The starting design was a nanobody (VHH) directed at a luciferase-like monooxygenase family protein from Mycobacterium kansasii. Numbering runs sequentially along each chain shown and follows no antibody scheme.

Target sequence: MPSPRPPVLLGVNSVALASLAGARCDGVNVRLDHPRIGQFFDAARRARAASANAGVPFDISATTPMSEAALDPDGPAQRRLAELGGHRLILVS

Starting nanobody: QVKLEESGGGLVQAGRSLRLSCAASEHLSSLFSMGWFRQAPGKERESVAVIFISDGSTSYADSVKGRFTISRDNAKKTLYLQMNSLKPEDTAVYYCAAQTRPEPYIASWGQGTQVTVSS

A model of the two together, with the target as the first chain:
């Protein structure tokens, strides 16, 4: 049933923060155009699997500016997120 | 669904060694990770050692580094934990876990095997 606390999604720009997000948080977020996004997602996944929270659901998301291309569910942003193993694309204005 | 069965636990004197085994129902090469976790009475389950299948890299809890070694035999579909220099604080139920893909982050767990280390 519902958690007694809100889920914590951590926005990250380093391997150390990505690892912290995986081990201790409920999700990780990285800008989609970050050149190291794959490394950060991988660090978060690995930290999760090696933590006390192994097996507890974890959200992997990316942030990108809103655009017609980003809104397309079959567009390049959604395909890139899927290739990276991510769950959600967050569009910002 | 991966099925996991642990074995090799028991009662052992401090300073001695044990090797735990975990038999998997599927080829290990199809997994994202496998690992060993432990839970002592009244404590939360903690990570002990994890191996990542794609590159063979490992992660160990600080309390076991240098004493415990995780390994696998792909032909036998078996994960091992070699536990050397055992201490009373290593006493716990040890669980094998496997994750078939990085998402969803849901692991399959074995039923556990008891390790008891006496002084």
């Amino acid at each position: 049933m519902p958690s007694p606390r809100p889920p914590v999604l951590l926005g990250v720009n380093s391997v150390a923060l990505a690892s912290l997000a995986g081990a201790r948080c409920d999700g990780v977020n990285v800008r989609l155009d970050h050149p190291r996004i794959g490394q950060f997602f991988d660090a978060a996944r690995r930290a999760r699997a090696a933590s006390a929270n192994a097996g507890v659901p974890f959200d992997i998301s990316a942030t990108t500016p809103m655009s017609e291309a980003a809104l397309d569910p079959d567009g390049p942003a959604q395909r890139r997120l899927a290739e990276l193993g991510g769950h959600r694309l967050i569009l910002v204005s | 669904q991966v099925k996991l069965e642990e074995s090799g636990g028991g009662l052992v004197q401090a300073g001695r060694s044990l090797r735990l085994s975990c038999a998997a129902s599927e080829h290990l090469s199809s997994l994202f990770s496998m690992g060993w976790f432990r839970q002592a009475p009244g404590k939360e389950r903690e990570s002990v050692a994890v191996i990542f299948i794609s590159d063979g890299s490992t992660s160990y809890a600080d309390s076991v580094k240098g004493r415990f070694t995780i390994s696998r035999d792909n032909a036998k579909k078996t994960l091992y934990l070699q536990m050397n220099s055992l201490k009373p604080e290593d006493t716990a139920v040890y669980y094998c876990a496997a994750q078939t893909r990085p998402e969803p982050y849901i692991a399959s767990w074995g039923q556990g095997t008891q390790v008891t280390v006496s002084s």

The nanobody sat against a target helix and the loop that follows it. In CDR2, Phe52 lay against target Arg46 and Ala49, and Val50 against target Ala50. Binder Asp55 formed a salt bridge with Arg46, to which Ser54 and Ser57 also hydrogen bonded. Phe32 of CDR1 and Pro102 of CDR3 rested on target Arg45.

Further along CDR3, Glu103 hydrogen bonded to target His87, while Tyr105 contacted target Arg45, Arg48, Phe58 and Ile60 and made a backbone hydrogen bond with Val56. From the framework, Phe37 touched target Ala54, and Ser47 hydrogen bonded to the backbone of target Ala50.

All structures and outcomes here were computed, and none was confirmed by experiment. Each step was compared with its parent, the best design up to that point.

## Step 1: F52Y

F52Y produced a large predicted loss. Binder Phe52 had rested against target Arg46 and Ala49, but with tyrosine the nanobody could not be placed reliably. The only addition was a hydroxyl, which suggests that the site had little room for it or no partner to offset its burial.

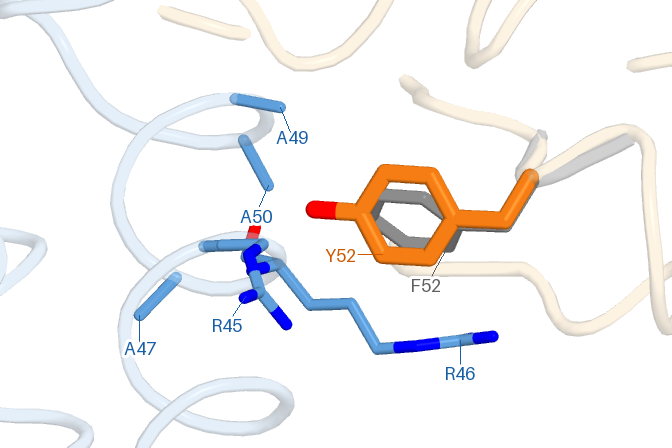
F52Y overlaid on the parent's pose near target Arg45, Arg46, Ala47, Ala49 and Ala50, with the old side chain gray, the new one orange and target residues blue. The close-ups each come from a single predicted structure, whose polar contacts are dashed; the text counts only contacts that most of the models share.

## Step 2: F32W

The CDR1 mutation F32W was predicted to be helpful and was carried forward. Phenylalanine had reached only target Arg45, whereas tryptophan extended across Arg45, Arg46 and Ala49. The broader ring probably covered more of the helix, where arginine side chains offer good surfaces for an aromatic group. The gain came despite the loss of hydrogen bonds from binder Ser54 to Arg46 and from Tyr105 to Arg45, and a loosening of Pro102 from Arg45.

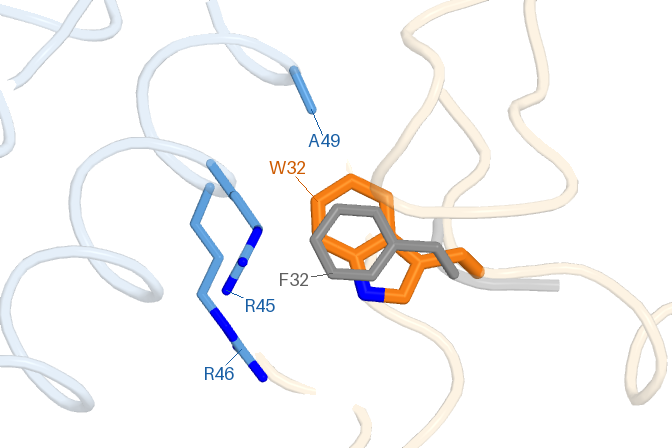
F32W with target Arg45, Arg46 and Ala49.

## Step 3: S54D

With S54D, computed binding went down, and the parent was kept. Binder Ser54 had only grazed target Arg46, and the aspartate formed a salt bridge with it, so the contacts did not explain the loss. One possibility is that a second carboxylate beside binder Asp55 cost more in repulsion and desolvation than it returned.

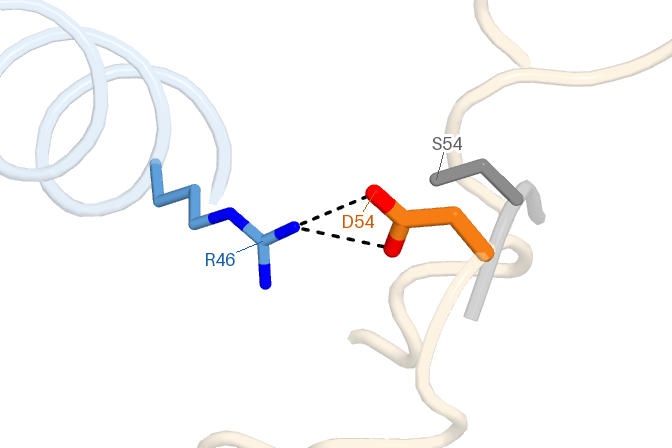
S54D with target Arg46.

## Step 4: F52V

The F52V variant underperformed in silico by a wide margin. The phenyl ring that had lain on target Arg46 and Ala49 was gone, and no dependable pose emerged. Valine is hydrophobic but short and branched, and it probably could not fill the same space.

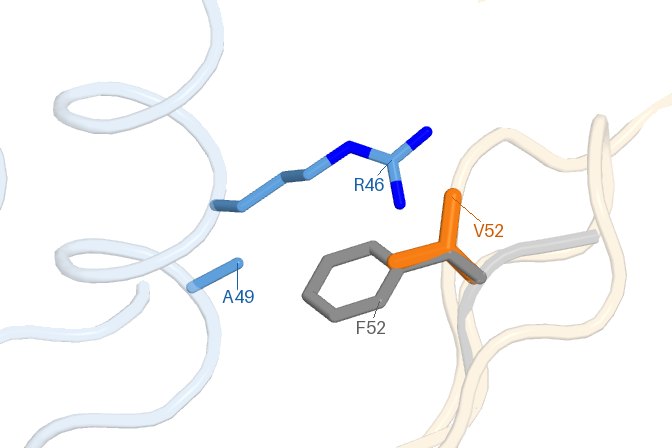
F52V overlaid on the parent's pose, with target Arg46 and Ala49.

## Step 5: S59F

S59F brought a predicted gain and joined Trp32 in the parent. Serine at this CDR2 position had scarcely reached target Ala50, while phenylalanine settled against it. An alanine methyl group offers nothing to a hydroxyl, so a larger nonpolar side chain was plausibly a better partner.

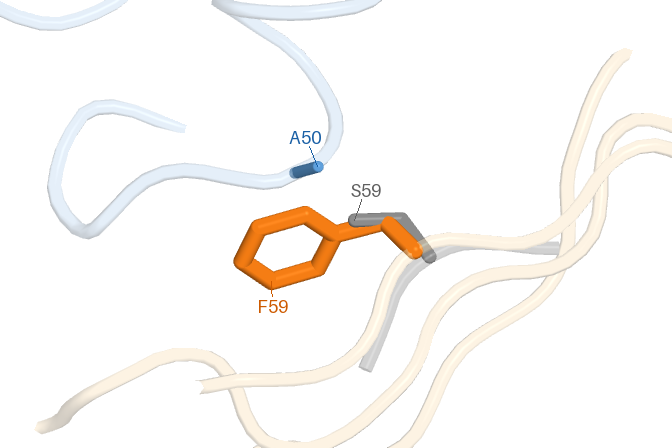
S59F with target Ala50.

## Step 6: S57Y

S57Y was predicted to be harmful and was dropped. Binder Ser57 had hydrogen bonded to target Arg46, but tyrosine made only glancing contact with it. Binder Ile106 also lost its contacts with target Ala54 and Gly55. Although both side chains carry a hydroxyl, that of tyrosine probably sat too far from the backbone to make the same bond.

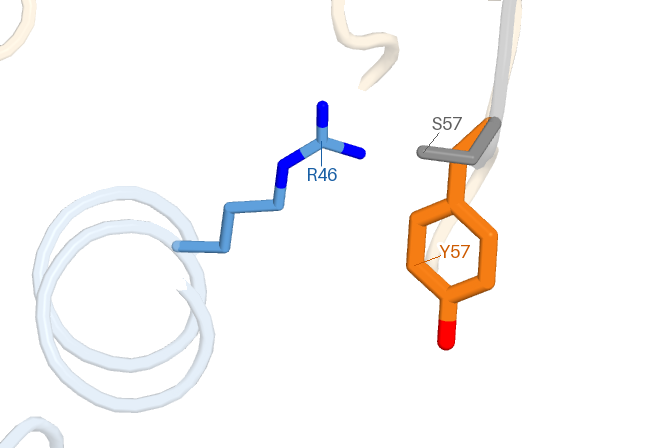
S57Y with target Arg46.

## Step 7: F52W

Computed binding fell sharply with F52W. Tryptophan kept the phenylalanine's contacts with target Arg46 and Ala49 and added Ala50. Elsewhere, binder Ser47 shifted from target Ser51 to Ala50, Tyr105 replaced Pro104 against target Pro57, and Ile106 left target Ala54. The larger ring may have nudged the whole nanobody into a poorer fit, despite touching more of the helix itself.

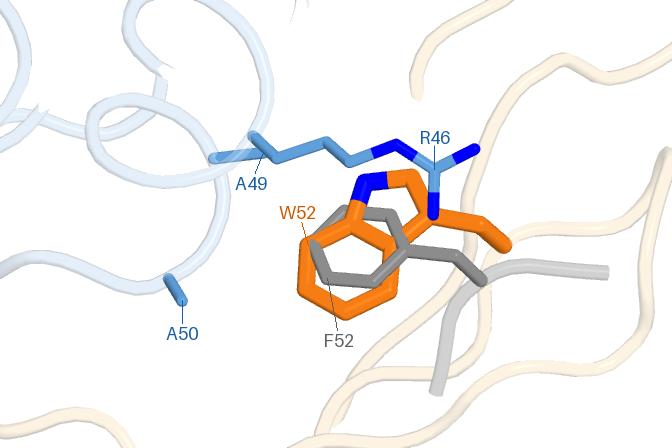
F52W with target Arg46, Ala49 and Ala50.

## Step 8: D55L

D55L led to a large predicted loss. Binder Asp55 had formed a salt bridge with target Arg46, and the leucine variant had no trustworthy placement on the target. Leucine branches as aspartate does but carries no charge, which points to the carboxylate as the feature that mattered.

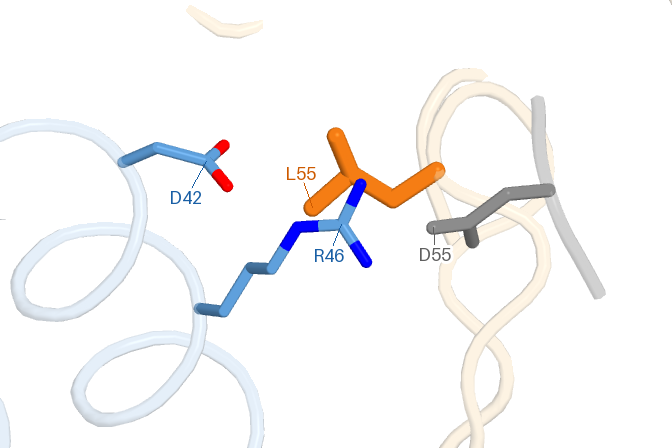
D55L overlaid on the parent's pose, with target Asp42 and Arg46.

## Step 9: P102Q

The CDR3 mutation P102Q was predicted to be very harmful. Binder Pro102 had only brushed target Arg45, yet with glutamine the binding pose became uncertain. So light a contact hardly accounts for the result. Proline restricts the backbone, and its main role may have been to hold CDR3 in shape.

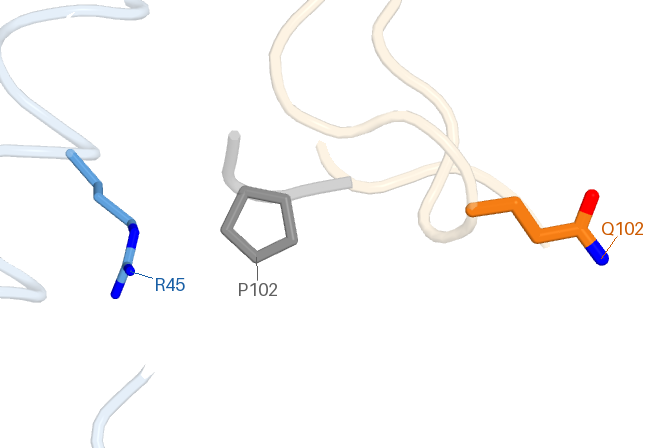
P102Q overlaid on the parent's pose, with target Arg45.

## Step 10: P104L

P104L fell far short of the parent in silico. Binder Pro104 had nestled against the target loop at Gly55, Val56, Pro57 and Phe58, whereas leucine made no consistent contact. Binder Tyr105 moved onto target Pro57, Phe58 and His87, and Ile106 came away from Ala54 and Gly55. CDR3 appeared to have rearranged, suggesting that hydrophobicity could not replace the compact, rigid proline ring.

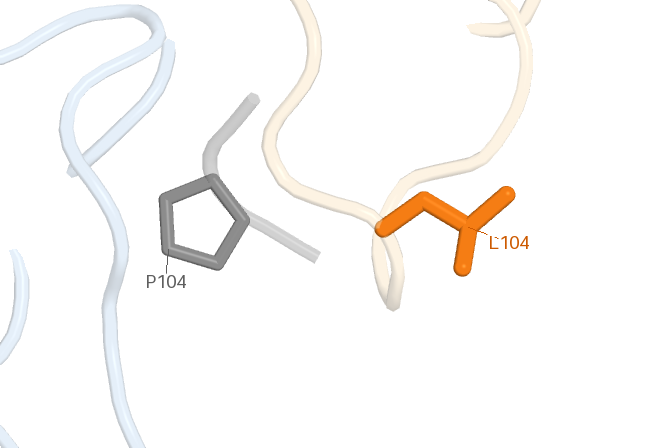
P104L with the parent overlaid on the new pose, where no target residue is close enough to be drawn.

## Step 11: W32V, D55N and P104G

Together, W32V, D55N and P104G caused a steep drop in computed binding. The variant could not be positioned with confidence. It lacked the tryptophan over target Arg45, Arg46 and Ala49, the charge that paired with Arg46, and the proline against the loop from Gly55 to Phe58. Any of these changes could have mattered, and their effects could not be separated.

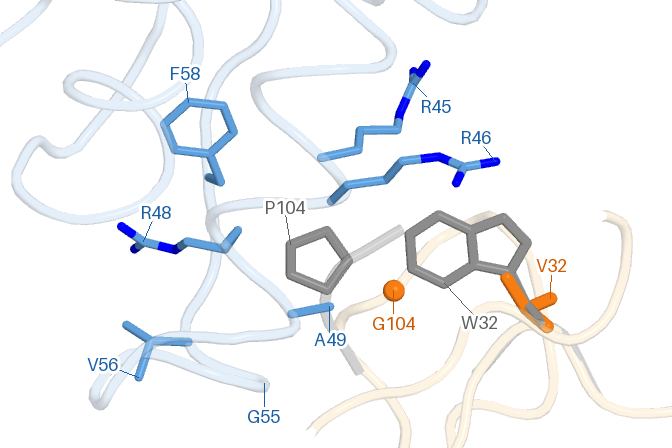
P104G and W32V overlaid on the parent's pose, with target Arg45, Arg46, Arg48, Ala49, Gly55, Val56 and Phe58.

## Step 12: D55G

D55G was predicted to be strongly harmful. Removing the side chain eliminated the salt bridge to target Arg46 and left no reliable pose. Glycine cannot crowd its neighbors, so this result and that of leucine were more easily explained by the missing carboxylate than by a clash.

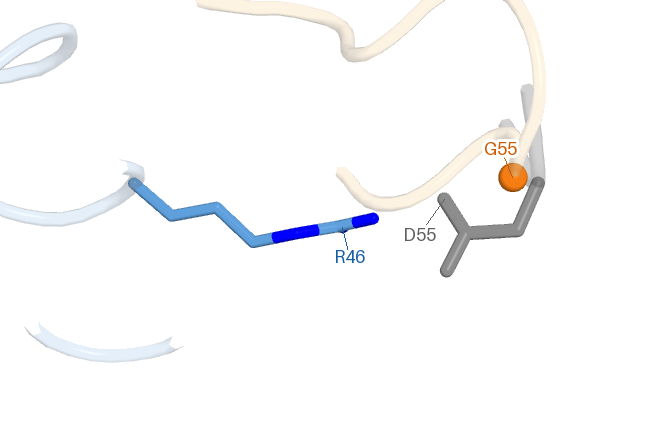
D55G overlaid on the parent's pose, with target Arg46.

## Step 13: F59W

The F59W variant underperformed in silico, and Phe59 was retained. Both rings rested on target Ala50, so the contacts gave no clear reason for the difference. A single methyl group may simply have offered too little surface to repay the extra bulk of tryptophan.

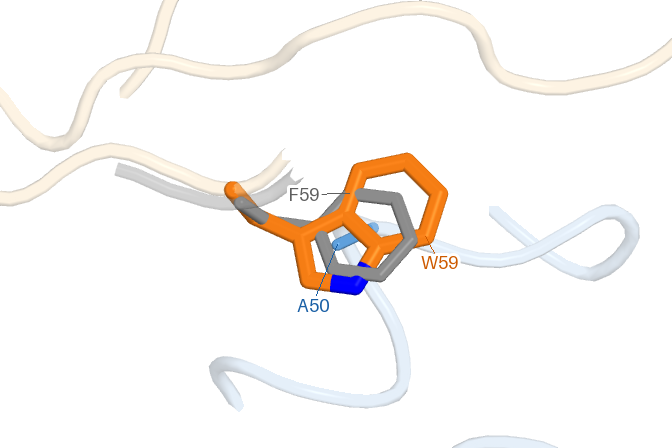
F59W with target Ala50.

## Step 14: F52L

F52L resulted in a large predicted loss. With leucine replacing the ring against target Arg46 and Ala49, the nanobody again had no well-defined position. Both aliphatic replacements and both larger aromatics had now fared much worse than phenylalanine, implying a need for a flat ring of just that size.

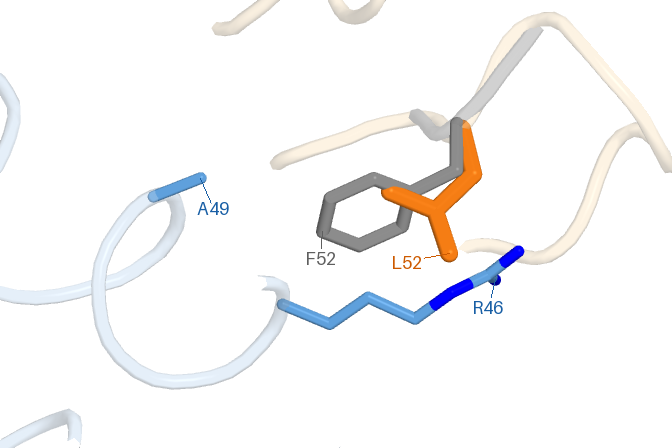
F52L overlaid on the parent's pose, with target Arg46 and Ala49.

## Step 15: D55T

Computed binding went down steeply with D55T. The salt bridge to target Arg46 could no longer form, and no credible pose was obtained. Threonine is small and able to hydrogen bond, so polarity alone apparently could not stand in for the negative charge.

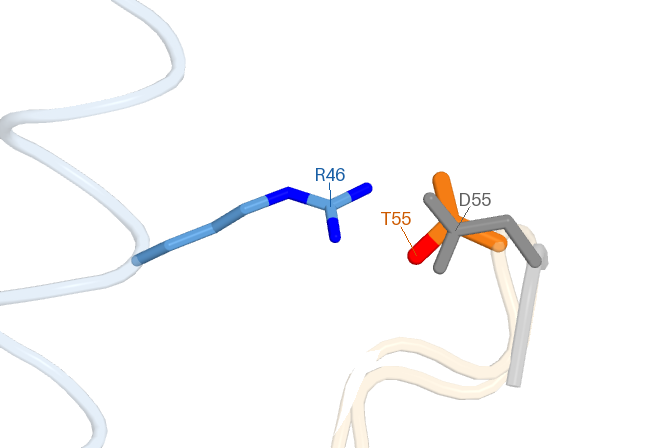
D55T overlaid on the parent's pose, with target Arg46.

## Step 16: S54D, P102N and Y105M

The combination of S54D, P102N and Y105M was predicted to be very harmful. In the parent, binder Ser54, Pro102 and Tyr105 had lightly touched target Arg46, Arg45 and Gly55, respectively. Neither Asp54 nor Asn102 held a stable contact, although Met105 lay against target Arg45 and Phe58.

Binder Pro104 also lost target Pro57 and Phe58, and Ile106 lost Ala54. The disturbed CDR3 was consistent with a structural role for Pro102, but no single mutation could be blamed.

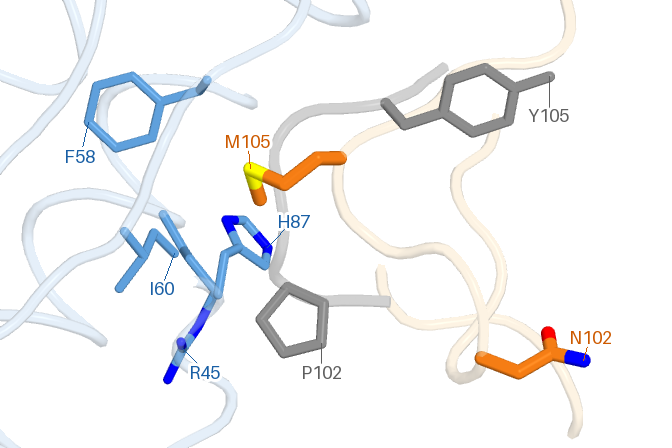
Y105M and P102N with target Arg45, Phe58, Ile60 and His87, shown with the parent overlaid on the new pose.

## Step 17: F59L

F59L was predicted to be harmless but no improvement, so the parent stood. Leucine leaned on target Ala50 as phenylalanine had, and binder Ser47 gained a contact with the same alanine. Position 59 therefore seemed to need moderate nonpolar bulk, whether aromatic or aliphatic.

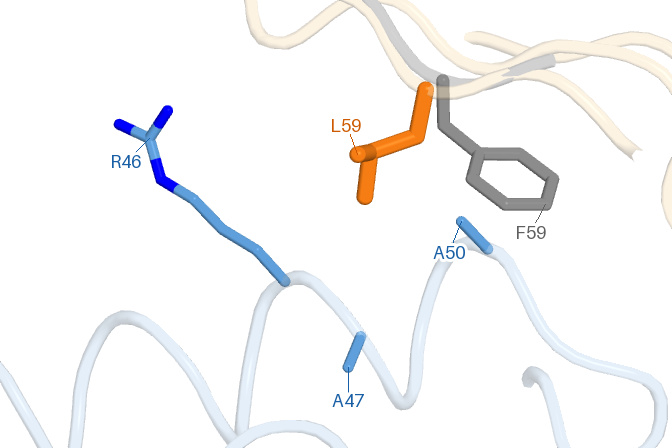
F59L with target Arg46, Ala47 and Ala50.

## Step 18: S54D, R101S and I106T

The variant with S54D, R101S and I106T outperformed the parent in silico, and all three mutations were kept. Binder Asp54 turned the serine's marginal contact with target Arg46 into a salt bridge. Position 101 had no lasting target contact as either arginine or serine, and Thr106 gave up the isoleucine's contacts with target Ala54 and Gly55. Elsewhere, binder Trp109 met target Ala54, Pro102 closed onto Arg45 and Ser47 onto Ala50, while Pro104 lost Phe58.

Removing a positive charge may have eased the approach to an arginine-rich helix, or CDR3 may have settled differently. No mutation could be credited individually, particularly as S54D alone had been a predicted loss in an earlier parent.

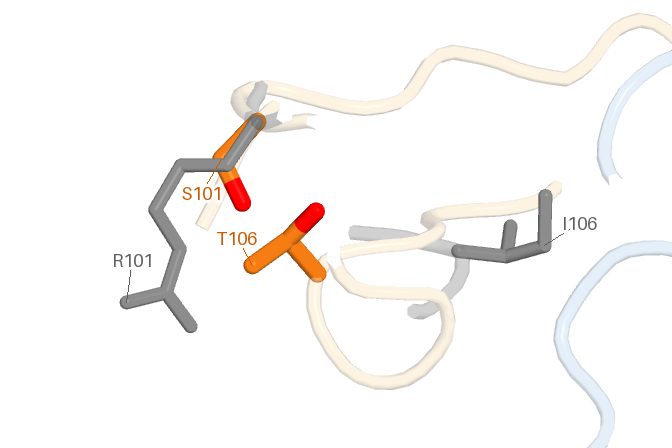
I106T and R101S with the parent overlaid on the new pose, where no target residue is close enough to be drawn.

## The final design and the target's preferences

The design from step 18 was the best overall. It carried F32W, S54D, S59F, R101S and I106T, had a confidently modelled interface, and showed a large predicted gain over the start.

Final nanobody: QVKLEESGGGLVQAGRSLRLSCAASEHLSSLWSMGWFRQAPGKERESVAVIFIDDGSTFYADSVKGRFTISRDNAKKTLYLQMNSLKPEDTAVYYCAAQTSPEPYTASWGQGTQVTVSS

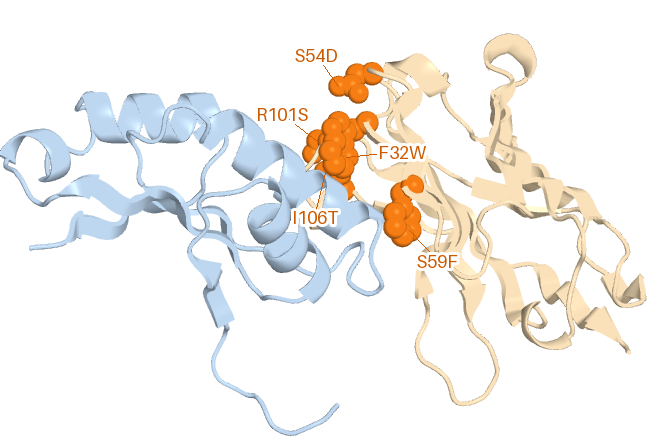
The whole final complex, with the target pale blue, the binder pale orange and the side chains that differ from the start as orange spheres.

The predictions favored a binder built around target Arg46 and its neighbors on the helix. That face was best served by tryptophan at binder position 32, spanning target Arg45, Arg46 and Ala49, and by phenylalanine at 52. Arg46 also called for polar partners, namely aspartate at binder position 55 and a short hydrogen-bonding side chain, serine, at 57. A further aspartate at 54 was favored only in the design that also carried R101S and I106T. Target Ala50 was suited by a medium-sized hydrophobic residue at binder position 59, either phenylalanine or leucine.

Beyond the helix, the predictions favored keeping both CDR3 prolines, with Pro102 beside target Arg45 and Pro104 against the loop from Gly55 to Pro57. Binder Glu103 at target His87, and Phe37, Ser47, Val50 and Trp109 around target Ala50, Ser51 and Ala54, completed the interface but were never varied.

The changes to avoid, according to the predictions, were resizing or hydroxylating the ring at 52, removing the charge at 55, replacing either proline, and placing tyrosine at 57 or tryptophan at 59. An added contact was not enough by itself, and a close fit that preserved the rest of the interface appeared to matter more.